The target is archaemetzincin, a zinc metalloprotease from Archaea. Its binding site combines an exposed strand with nearby helices and loops, and the binder is a 71-residue miniprotein.

Target sequence: MTAQDTLRIFYEDEEVYEPIRRSLVSVYKLDTIKSGIMRPIKSAYNVKRGQYDATHLLSYLIRNKGGDVALWVVDEDIYYEGMNFVFGLASFGEGAILSRFRLNSIELIEKEAVHEIGHVLGLNHCPNRCVMHFSNSLLEAMEKPSELCESCKRRIKNLRDNVPML

Starting binder: MVFLIQYVEDEEENVRVEVYFEDGEFKLRALVDGKIRELIYLEDVEAAHKAFEEVARKYGLNPEDAIFVTL

Co-folded model of the target and the binder:
């Protein structure tokens, strides 16, 4: 079991789990583990902003997730210093946090989860019509497709074929 | 508007390489001890990825340690 064959999924609201699991298995063919509720820690909360520090939450996830890659879907708003907000933060080979706070449908939550896990598995942003396409607004995130383009499908296959199976 | 896209850093050596999007342009900068050592203007996201890998390695960083920021 390598770090990139199995995905742990943490959430605050269980309603997001099955839709996200289905989308991630469909796109990436990952084994998934329903890992339960994980709530943001108080020390990551910025009172003046009314938001959680995304870097702090990502560090917390990485320390507590175990050996598999992980996705943590939080209900609260998150930020990165110098920005008004972010949807998520992803570390290759470790995991990602995704905030549903600003994502107004389950379909959009699924799409952004696919995007974040693409980064966790080693994909860069894609110039094509692709779920990995760079977006800088909610409207652009809504307009991009929910699927990988053929180039990114080949890329993910190559990345995973070169990871030892243990 | 400035959108951080991805970065990699070594906090102990105080070295950081970032790609960001500003005023419709992709840009890369390398920072040592908080000071800009390189600033590169990039034509598109593919050029940004190539430059990120090359510059990260130039400064002793592993581009596979990158953190991606999503809006």
């Amino acid at each position: 079991m390598t770090a990139q064959d199995t995905l742990r999924i943490f959430y605050e609201d269980e309603e997001v789990y099955e839709p996200i699991r289905r989308s991630l298995v469909s796109v990436y063919k990952l084994d998934t583990i329903k890992s339960g509720i994980m709530r943001p820690i108080k020390s990551a909360y910025n009172v003046k902003r009314g938001q959680y520090d995304a870097t702090h939450l990502l560090s917390y996830l990485i320390r507590n997730k175990g050996g598999d890659v992980a996705l943590w879907v939080v209900d609260e708003d998150i930020y990165y210093e110098g920005m008004n907000f972010v949807f998520g933060l992803a570390s290759f080979g470790e995991g990602a946090i995704l905030s549903r706070f600003r994502l107004n449908s389950i379909e959009l939550i699924e799409k952004e989860a696919v995007h974040e896990i693409g980064h966790v598995l080693g994909l860069n942003h894609c110039p094509n019509r692709c779920v990995m396409h760079f977006s800088n607004s909610l409207l652009e995130a809504m307009e991009k497709p929910s699927e990988l383009c053929e180039s990114c499908k080949r890329r993910i296959k190559n990345l995973r074929d070169n990871v030892p199976m243990l | 508007m400035v959108f951080l896209i991805q970065y990699v850093e070594d906090e102990e050596e105080n070295v950081r390489v970032e790609v960001y999007f500003e005023d419709g342009e992709f840009k890369l900068r390398a920072l040592v001890d908080g000071k800009i050592r390189e600033l590169i203007y990039l034509e598109d996201v593919e050029a940004a990825h190539k430059a990120f890998e090359e510059v990260a390695r130039k400064y002793g960083l592993n581009p596979e340690d990158a953190i991606f920021v999503t809006l």

The binder's last strand pairs with the target strand running from Phe87 to Ser91, beside the target's helical His115, Glu116 and His119. Target loops bearing Tyr80, His125 and Phe134 surround it. All structures and changes in binding here are computed, not measured. Each mutant is made from, and compared with, the best design so far, called the incumbent.

## Mutant 1

Problem: Does tryptophan in place of Phe68, in the binder's last strand, weaken binding?

Solution: No, predicted binding looks unaffected, so the incumbent stays. Both residues lie against the target's His119 and hydrogen-bond to Ala90, backbone to backbone. The larger ring also reaches Asn124 and His125, to no evident benefit.

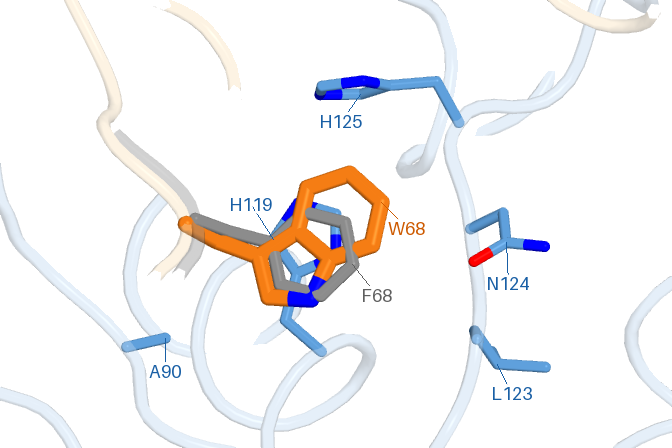
Tryptophan (orange) in place of Phe68 (gray), with the target's Ala90, His119, Asn124 and His125 in blue. Dashes in these pictures mark polar contacts in a single prediction; the text counts only contacts that most of the models share.

## Mutant 2

Problem: Imagine a binder that differs from the incumbent only by tyrosine in place of Thr70, in the same strand. How would its affinity compare?

Solution: Predicted affinity is far lower. Threonine pairs its backbone with the target's Phe87 and Gly88 and hydrogen-bonds to Glu116. The mutant cannot be placed reliably, which suggests that this spot is too tight for an aromatic ring.

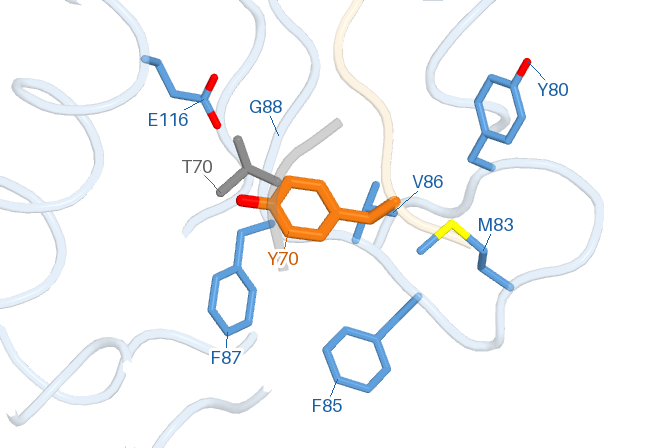
Tyrosine in place of Thr70, overlaid on the incumbent's pose, with the target's Phe87, Gly88 and Glu116.

## Mutant 3

Problem: With arginine in place of the binder's helical His49 and glycine in place of Phe68, how does binding compare?

Solution: It is predicted to be much worse. His49 touches the target's Asn124 and hydrogen-bonds to the His125 backbone, while Phe68 covers His119. The mutant has no dependable binding position, and this comparison cannot divide the blame.

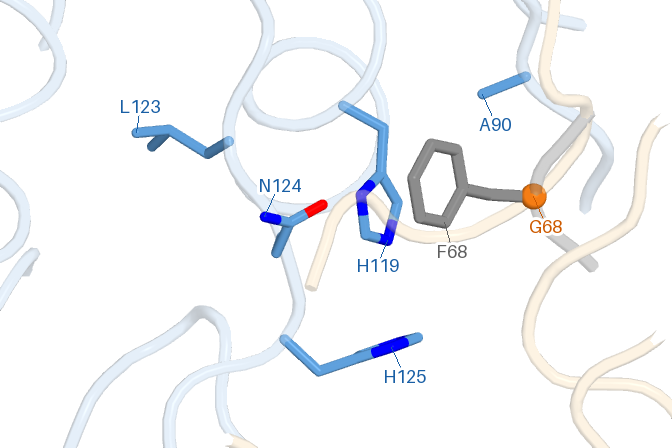
Glycine in place of Phe68, overlaid on the incumbent's pose, with the target's Ala90, His119 and His125.

## Mutant 4

Problem: Does alanine in place of Arg16, in the binder's second strand, weaken binding?

Solution: Yes, the prediction is that it does. Arginine hydrogen-bonds to the target's Tyr80, whereas alanine keeps no lasting contact with the target. That long polar reach appears to be useful.

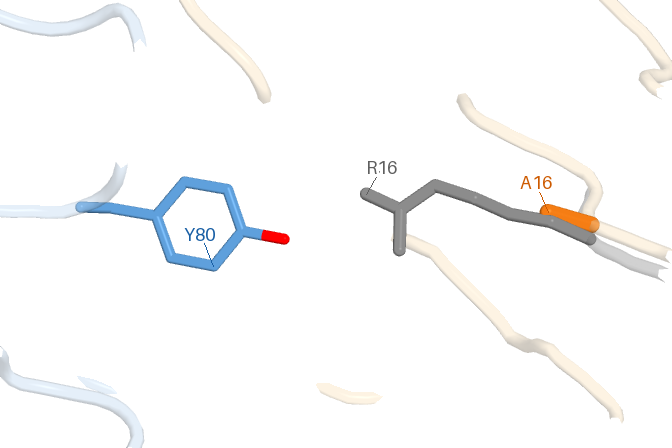
Alanine in place of Arg16, with the target's Tyr80.

## Mutant 5

Problem: Suppose the only change is alanine in place of Val69, in the binder's last strand. What happens to affinity?

Solution: Computed affinity is roughly unchanged, and valine stays. It nestles against the target's Met83, Val86 and Leu89, while alanine only grazes Gly88 and Leu89. This hydrophobic packing seems to contribute less than its appearance suggests.

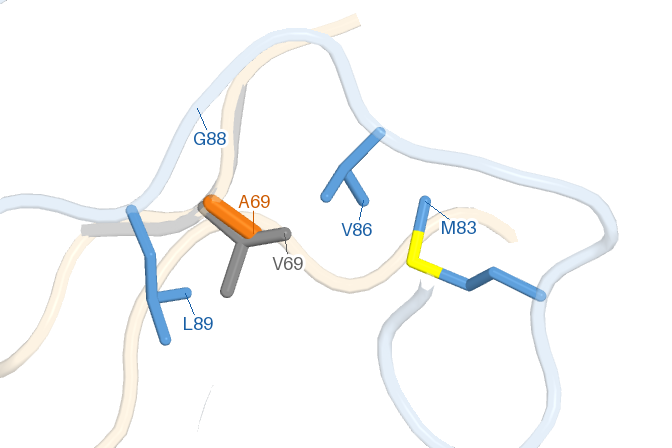
Alanine in place of Val69, with the target's Met83, Val86, Gly88 and Leu89.

## Mutant 6

Problem: With glycine in place of Phe68 alone, how does the binder compare with the incumbent?

Solution: It is predicted to bind far worse, with no trustworthy placement. Glycine removes the ring from the target's His119, and its flexibility may loosen the pairing with Ala90. This mutation alone could account for mutant 3, leaving arginine's effect there unknown.

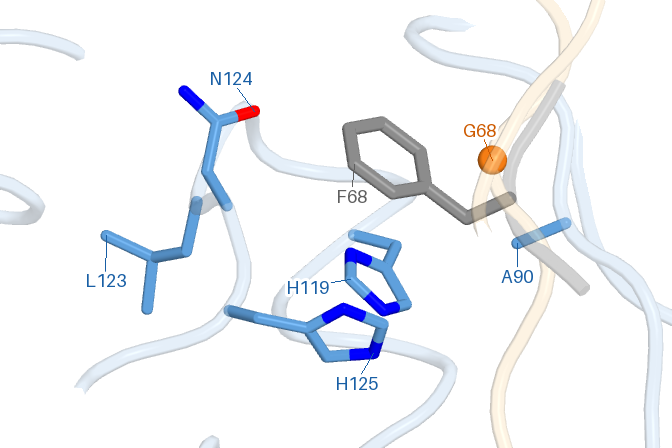
Glycine in place of Phe68, with the target's Ala90, His119 and His125.

## Mutant 7

Problem: Does valine in place of Ile5, in the binder's first strand, weaken binding?

Solution: No, it strengthens predicted binding, and this mutant becomes the incumbent. Both side chains rest against the target's Phe134, so the contacts do not explain the gain. Valine, one carbon smaller and equally suited to a strand, may simply fit more easily.

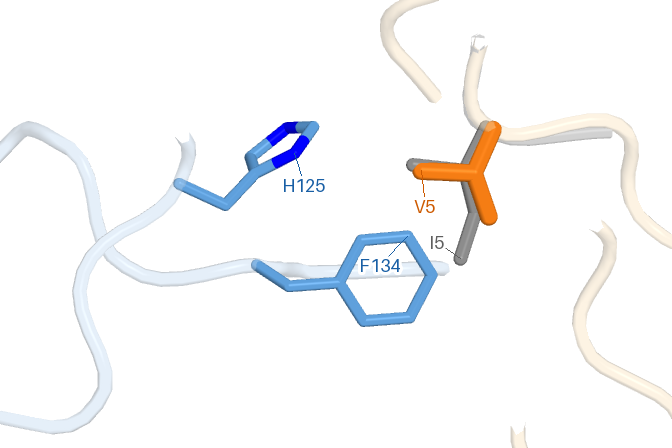
Valine in place of Ile5, with the target's His125 and Phe134.

## Mutant 8

Problem: Imagine the incumbent, now carrying Val5, with tryptophan in place of Phe68. How would its affinity compare?

Solution: Predicted affinity is comparable, and phenylalanine stays. Tryptophan retains the bond to the target's Ala90 and the contact with His119, adding Asn124 and His125. The binder's Val45 also meets His125, but the broader coverage brings no clear gain.

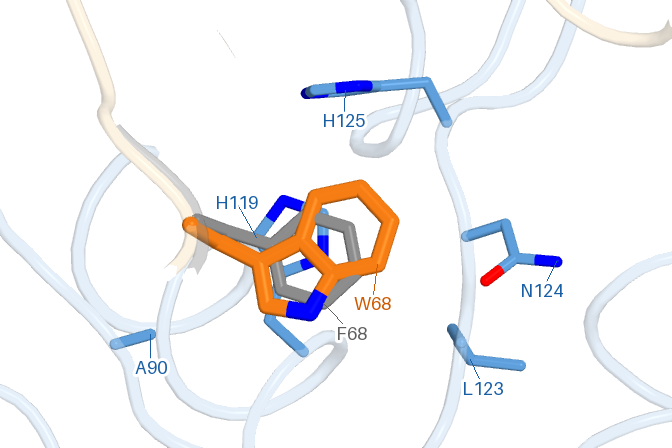
Tryptophan in place of Phe68, with the target's Ala90, His119, Asn124 and His125.

## Mutant 9

Problem: With histidine in place of Phe3, in the binder's first strand, how does binding compare?

Solution: It is predicted to be better, making this the new incumbent. Histidine keeps phenylalanine's contacts with the target's Met83 and Asn136, reaches Phe134 and forms a hydrogen bond to Asn136. Elsewhere, the binder's Val45 gains contact with His125. A polar ring plausibly suits this spot because it can both pack and bond with the asparagine amide.

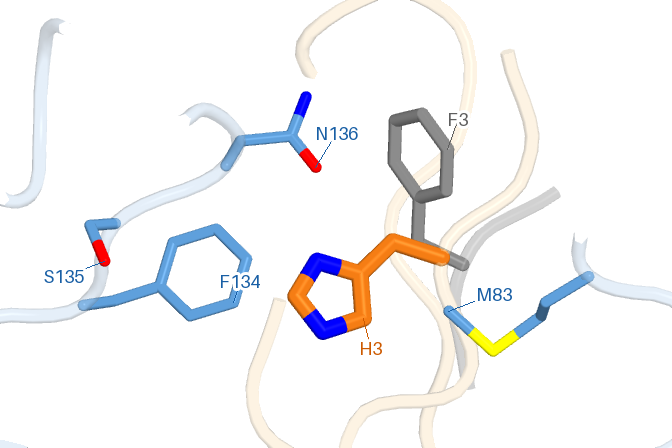
Histidine in place of Phe3, with the target's Met83, Phe134 and Asn136.

## Mutant 10

Problem: With His3 now present, does tryptophan in place of Phe68 weaken binding?

Solution: No, modelled binding looks unaffected, and the incumbent stands. Tryptophan again preserves the contacts with the target's Ala90 and His119 and extends to Asn124 and His125. Phenylalanine apparently supplies enough ring surface already.

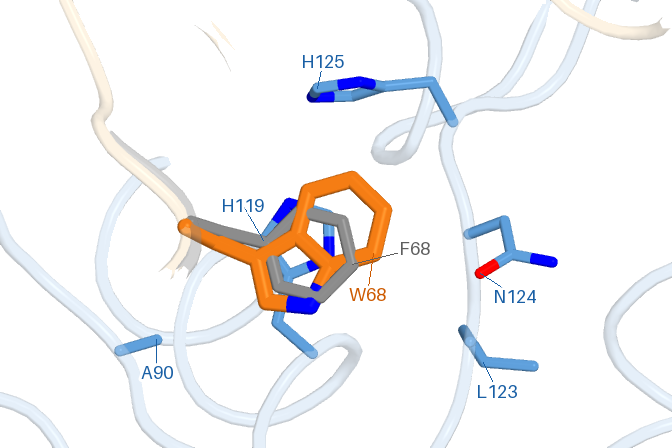
Tryptophan in place of Phe68, with the target's Ala90, His119, Asn124 and His125.

## Mutant 11

Problem: Picture the incumbent with glutamine in place of His49, in the binder's helix. How would its affinity compare?

Solution: Expected affinity is about the same, so histidine stays. In this background each residue simply touches the target's Asn124. Either a polar ring or an amide seems adequate beside this loop.

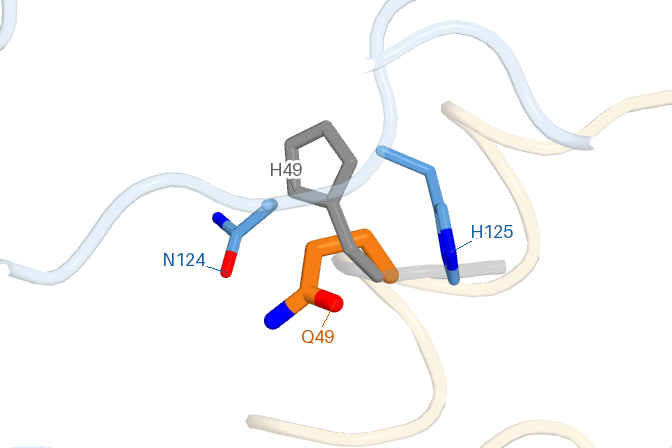
Glutamine in place of His49, with the target's Asn124 and His125.

## Mutant 12

Problem: With tyrosine in place of Phe21, in the binder's second strand, and histidine in place of Phe68, how does binding compare?

Solution: It is predicted to be worse. Position 21 still touches the target's Phe134 and Asn136, and position 68 keeps Ala90 and His119, so the contacts offer no explanation. Both rings become more polar and may be costlier to bury, but neither mutation can be singled out.

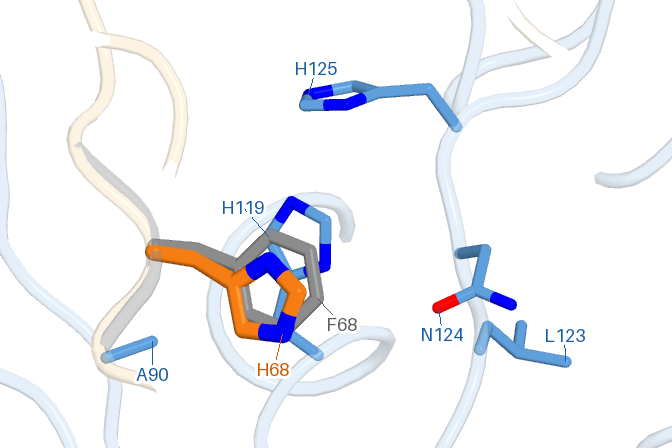
Histidine in place of Phe68, with the target's Ala90, His119 and His125.

## Mutant 13

Problem: Does leucine in place of the binder's loop residue Ala66, together with serine in place of Thr70, weaken binding?

Solution: No, the pair strengthens predicted binding, and both enter the incumbent. Leucine, like alanine, only brushes the target's Ala90, Ser91 and Phe92. Serine keeps the backbone bonds to Phe87 and Gly88 and the hydrogen bond to Glu116, but its packing narrows to Gly88. Dropping threonine's methyl group may ease a tight fit, consistent with mutant 2, though the gain cannot be assigned to either mutation.

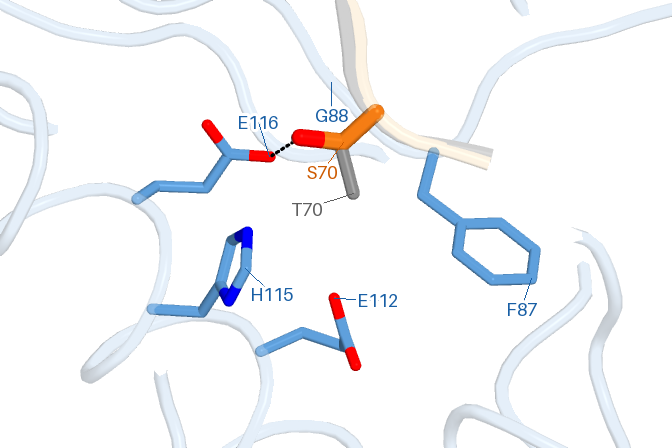
Serine in place of Thr70, with the target's Phe87, Gly88 and Glu116.

## Mutant 14

Problem: Imagine changing only the binder's first strand, with aspartate in place of Leu4. How would affinity compare?

Solution: Predicted affinity is far lower. Leucine leans on the target's Tyr80, and aspartate keeps that contact while adding a hydrogen bond. The binder also gains a backbone bond from Leu66 to the target's Phe92, and contacts from Phe68 to Asn124 and Val69 to Tyr80. The likely lesson is that extra contacts need not repay the cost of putting a charge where a hydrophobic side chain sat.

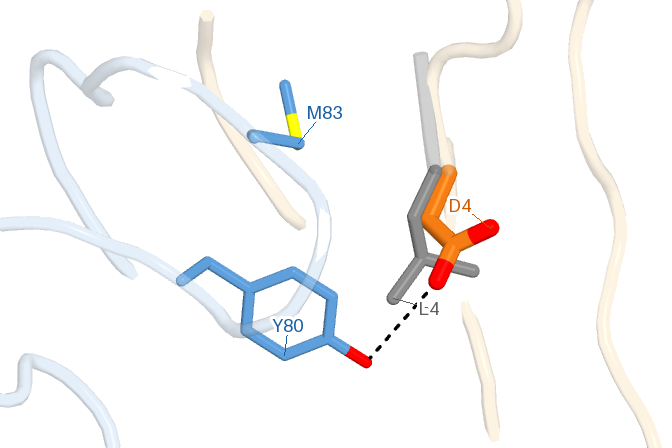
Aspartate in place of Leu4, with the target's Tyr80 and Met83.

## Mutant 15

Problem: With serine in place of Glu64, in the loop before the binder's last strand, how does binding compare?

Solution: It is predicted to be comparable, and glutamate stays. Both residues touch the target's Phe92, although the binder's Ile67 loses contact with Ser91. Neither length nor negative charge seems essential here.

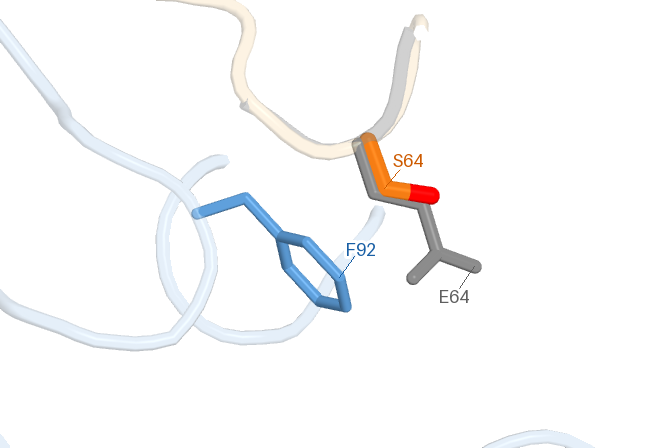
Serine in place of Glu64, with the target's Phe92.

## Mutant 16

Problem: Does alanine in place of Phe21, together with aspartate in place of the binder's terminal Leu71, weaken binding?

Solution: Yes, predicted binding falls sharply. Alanine keeps the target's Phe134 but loses Asn136. Aspartate keeps Met83 and gains Val86, but gives up Phe85, Asn136 and leucine's backbone hydrogen bond to Ser135.

The binder's His3 also loses Met83, Phe134 and its bond to Asn136. New contacts from His49 to the target's His125 backbone and from Phe68 to Asn124 do not compensate. Removing a ring and adding a charge probably unsettles this corner, though their separate costs are unknown.

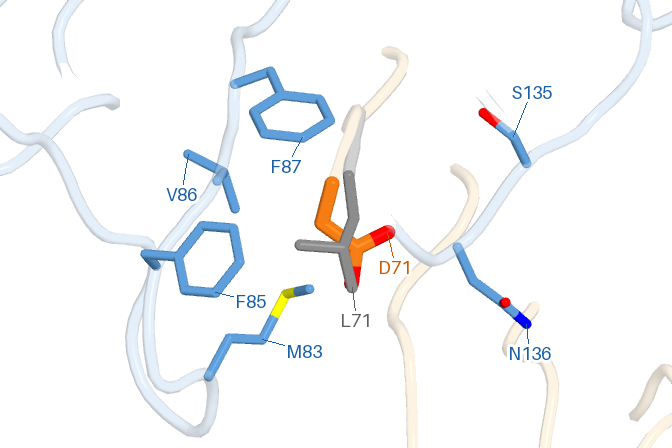
Aspartate in place of Leu71, with the target's Met83, Phe85, Val86, Ser135 and Asn136.

## Mutant 17

Problem: Consider a binder differing only by proline in place of Phe68. How would its affinity compare?

Solution: Computed affinity is far lower, and the binding position is uncertain. The incumbent's ring lies against the target's His119 and His125. Proline lacks both that aromatic surface and a backbone NH, so it probably disrupts strand pairing at Ala90 as well.

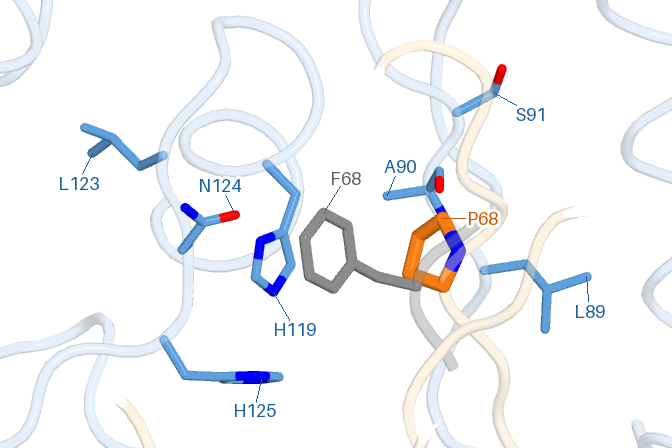
Proline in place of Phe68, overlaid on the incumbent's pose, with the target's Ala90, His119 and His125.

## Mutant 18

Problem: With lysine in place of Leu4 and glycine in place of Phe68, how does the binder compare?

Solution: It is predicted to bind much worse and cannot be placed with confidence. The mutations remove the leucine beside the target's Tyr80 and the ring beside His119 and His125. Glycine alone caused a large loss in mutant 6, so this says little about lysine.

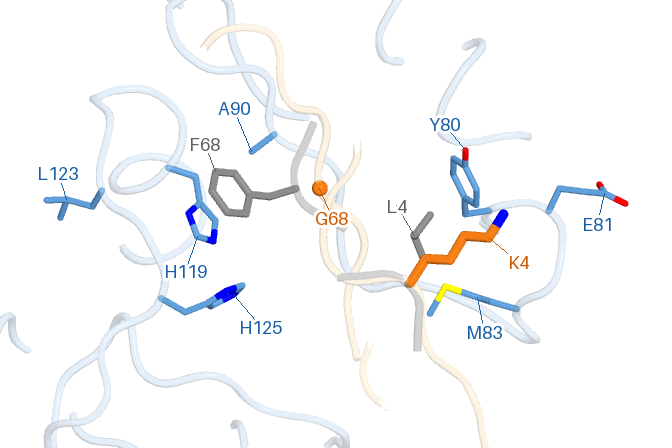
Lysine in place of Leu4 and glycine in place of Phe68, overlaid on the incumbent's pose, with the target's Tyr80, Ala90, His119 and His125.

## Mutant 19

Problem: Does methionine in place of Leu71, at the binder's C-terminus, weaken binding?

Solution: No, predicted binding looks unaffected, and leucine stays. Methionine keeps the target's Met83 and Phe85 but loses Asn136 and the backbone bond to Ser135, while the binder's Ser70 stops packing against Gly88. Hydrophobic contact may matter more here than those polar partners.

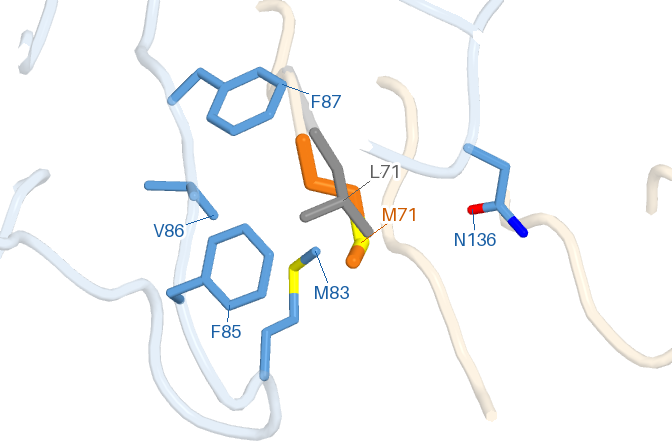
Methionine in place of Leu71, with the target's Met83, Phe85 and Asn136.

## What the target wants

The best design is mutant 13, which carries His3, Val5, Leu66 and Ser70. It is predicted to bind far better than the starting binder, with a confidently modelled interface.

Final binder: MVHLVQYVEDEEENVRVEVYFEDGEFKLRALVDGKIRELIYLEDVEAAHKAFEEVARKYGLNPEDLIFVSL

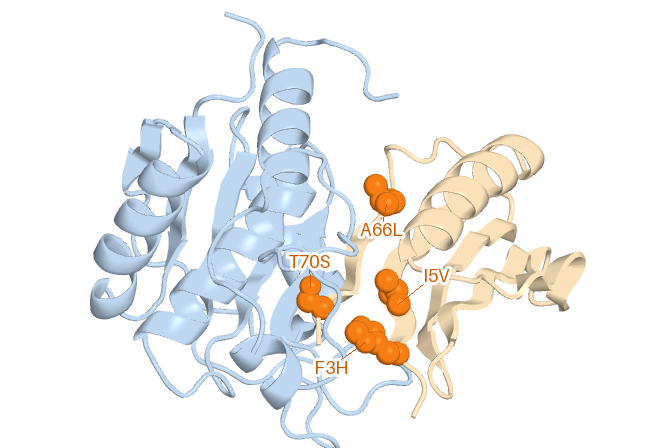
The final complex, with the target in pale blue, the binder in pale orange and the side chains that differ from the start as orange spheres.

The predictions favor a binder whose last strand pairs with the target's Phe87, Gly88 and Ala90. Binder position 68 wants a large aromatic ring against the target's His119, with phenylalanine and tryptophan about equal. Position 70 suits a small hydroxyl-bearing residue that bonds to the target's Glu116. Serine there is favored together with Leu66, their separate contributions being unresolved.

On the flanks, the predictions favor leucine at binder position 4 and arginine at 16 against the target's Tyr80, valine at 5 against Phe134, and histidine at 3 bonding to Asn136. Leucine or methionine serves at 71, beside the target's Met83 and Phe85. Binder positions 49, 64 and 69 tolerate glutamine, serine and alanine, respectively.

The predictions argue against glycine or proline at 68, tyrosine at 70, aspartate at 4 and alanine at 16. Phenylalanine remains the safer choice at 21, although its replacements fared worse only alongside other mutations. Added contacts alone are a poor guide to predicted binding, so each side chain should match the size and polarity of its spot.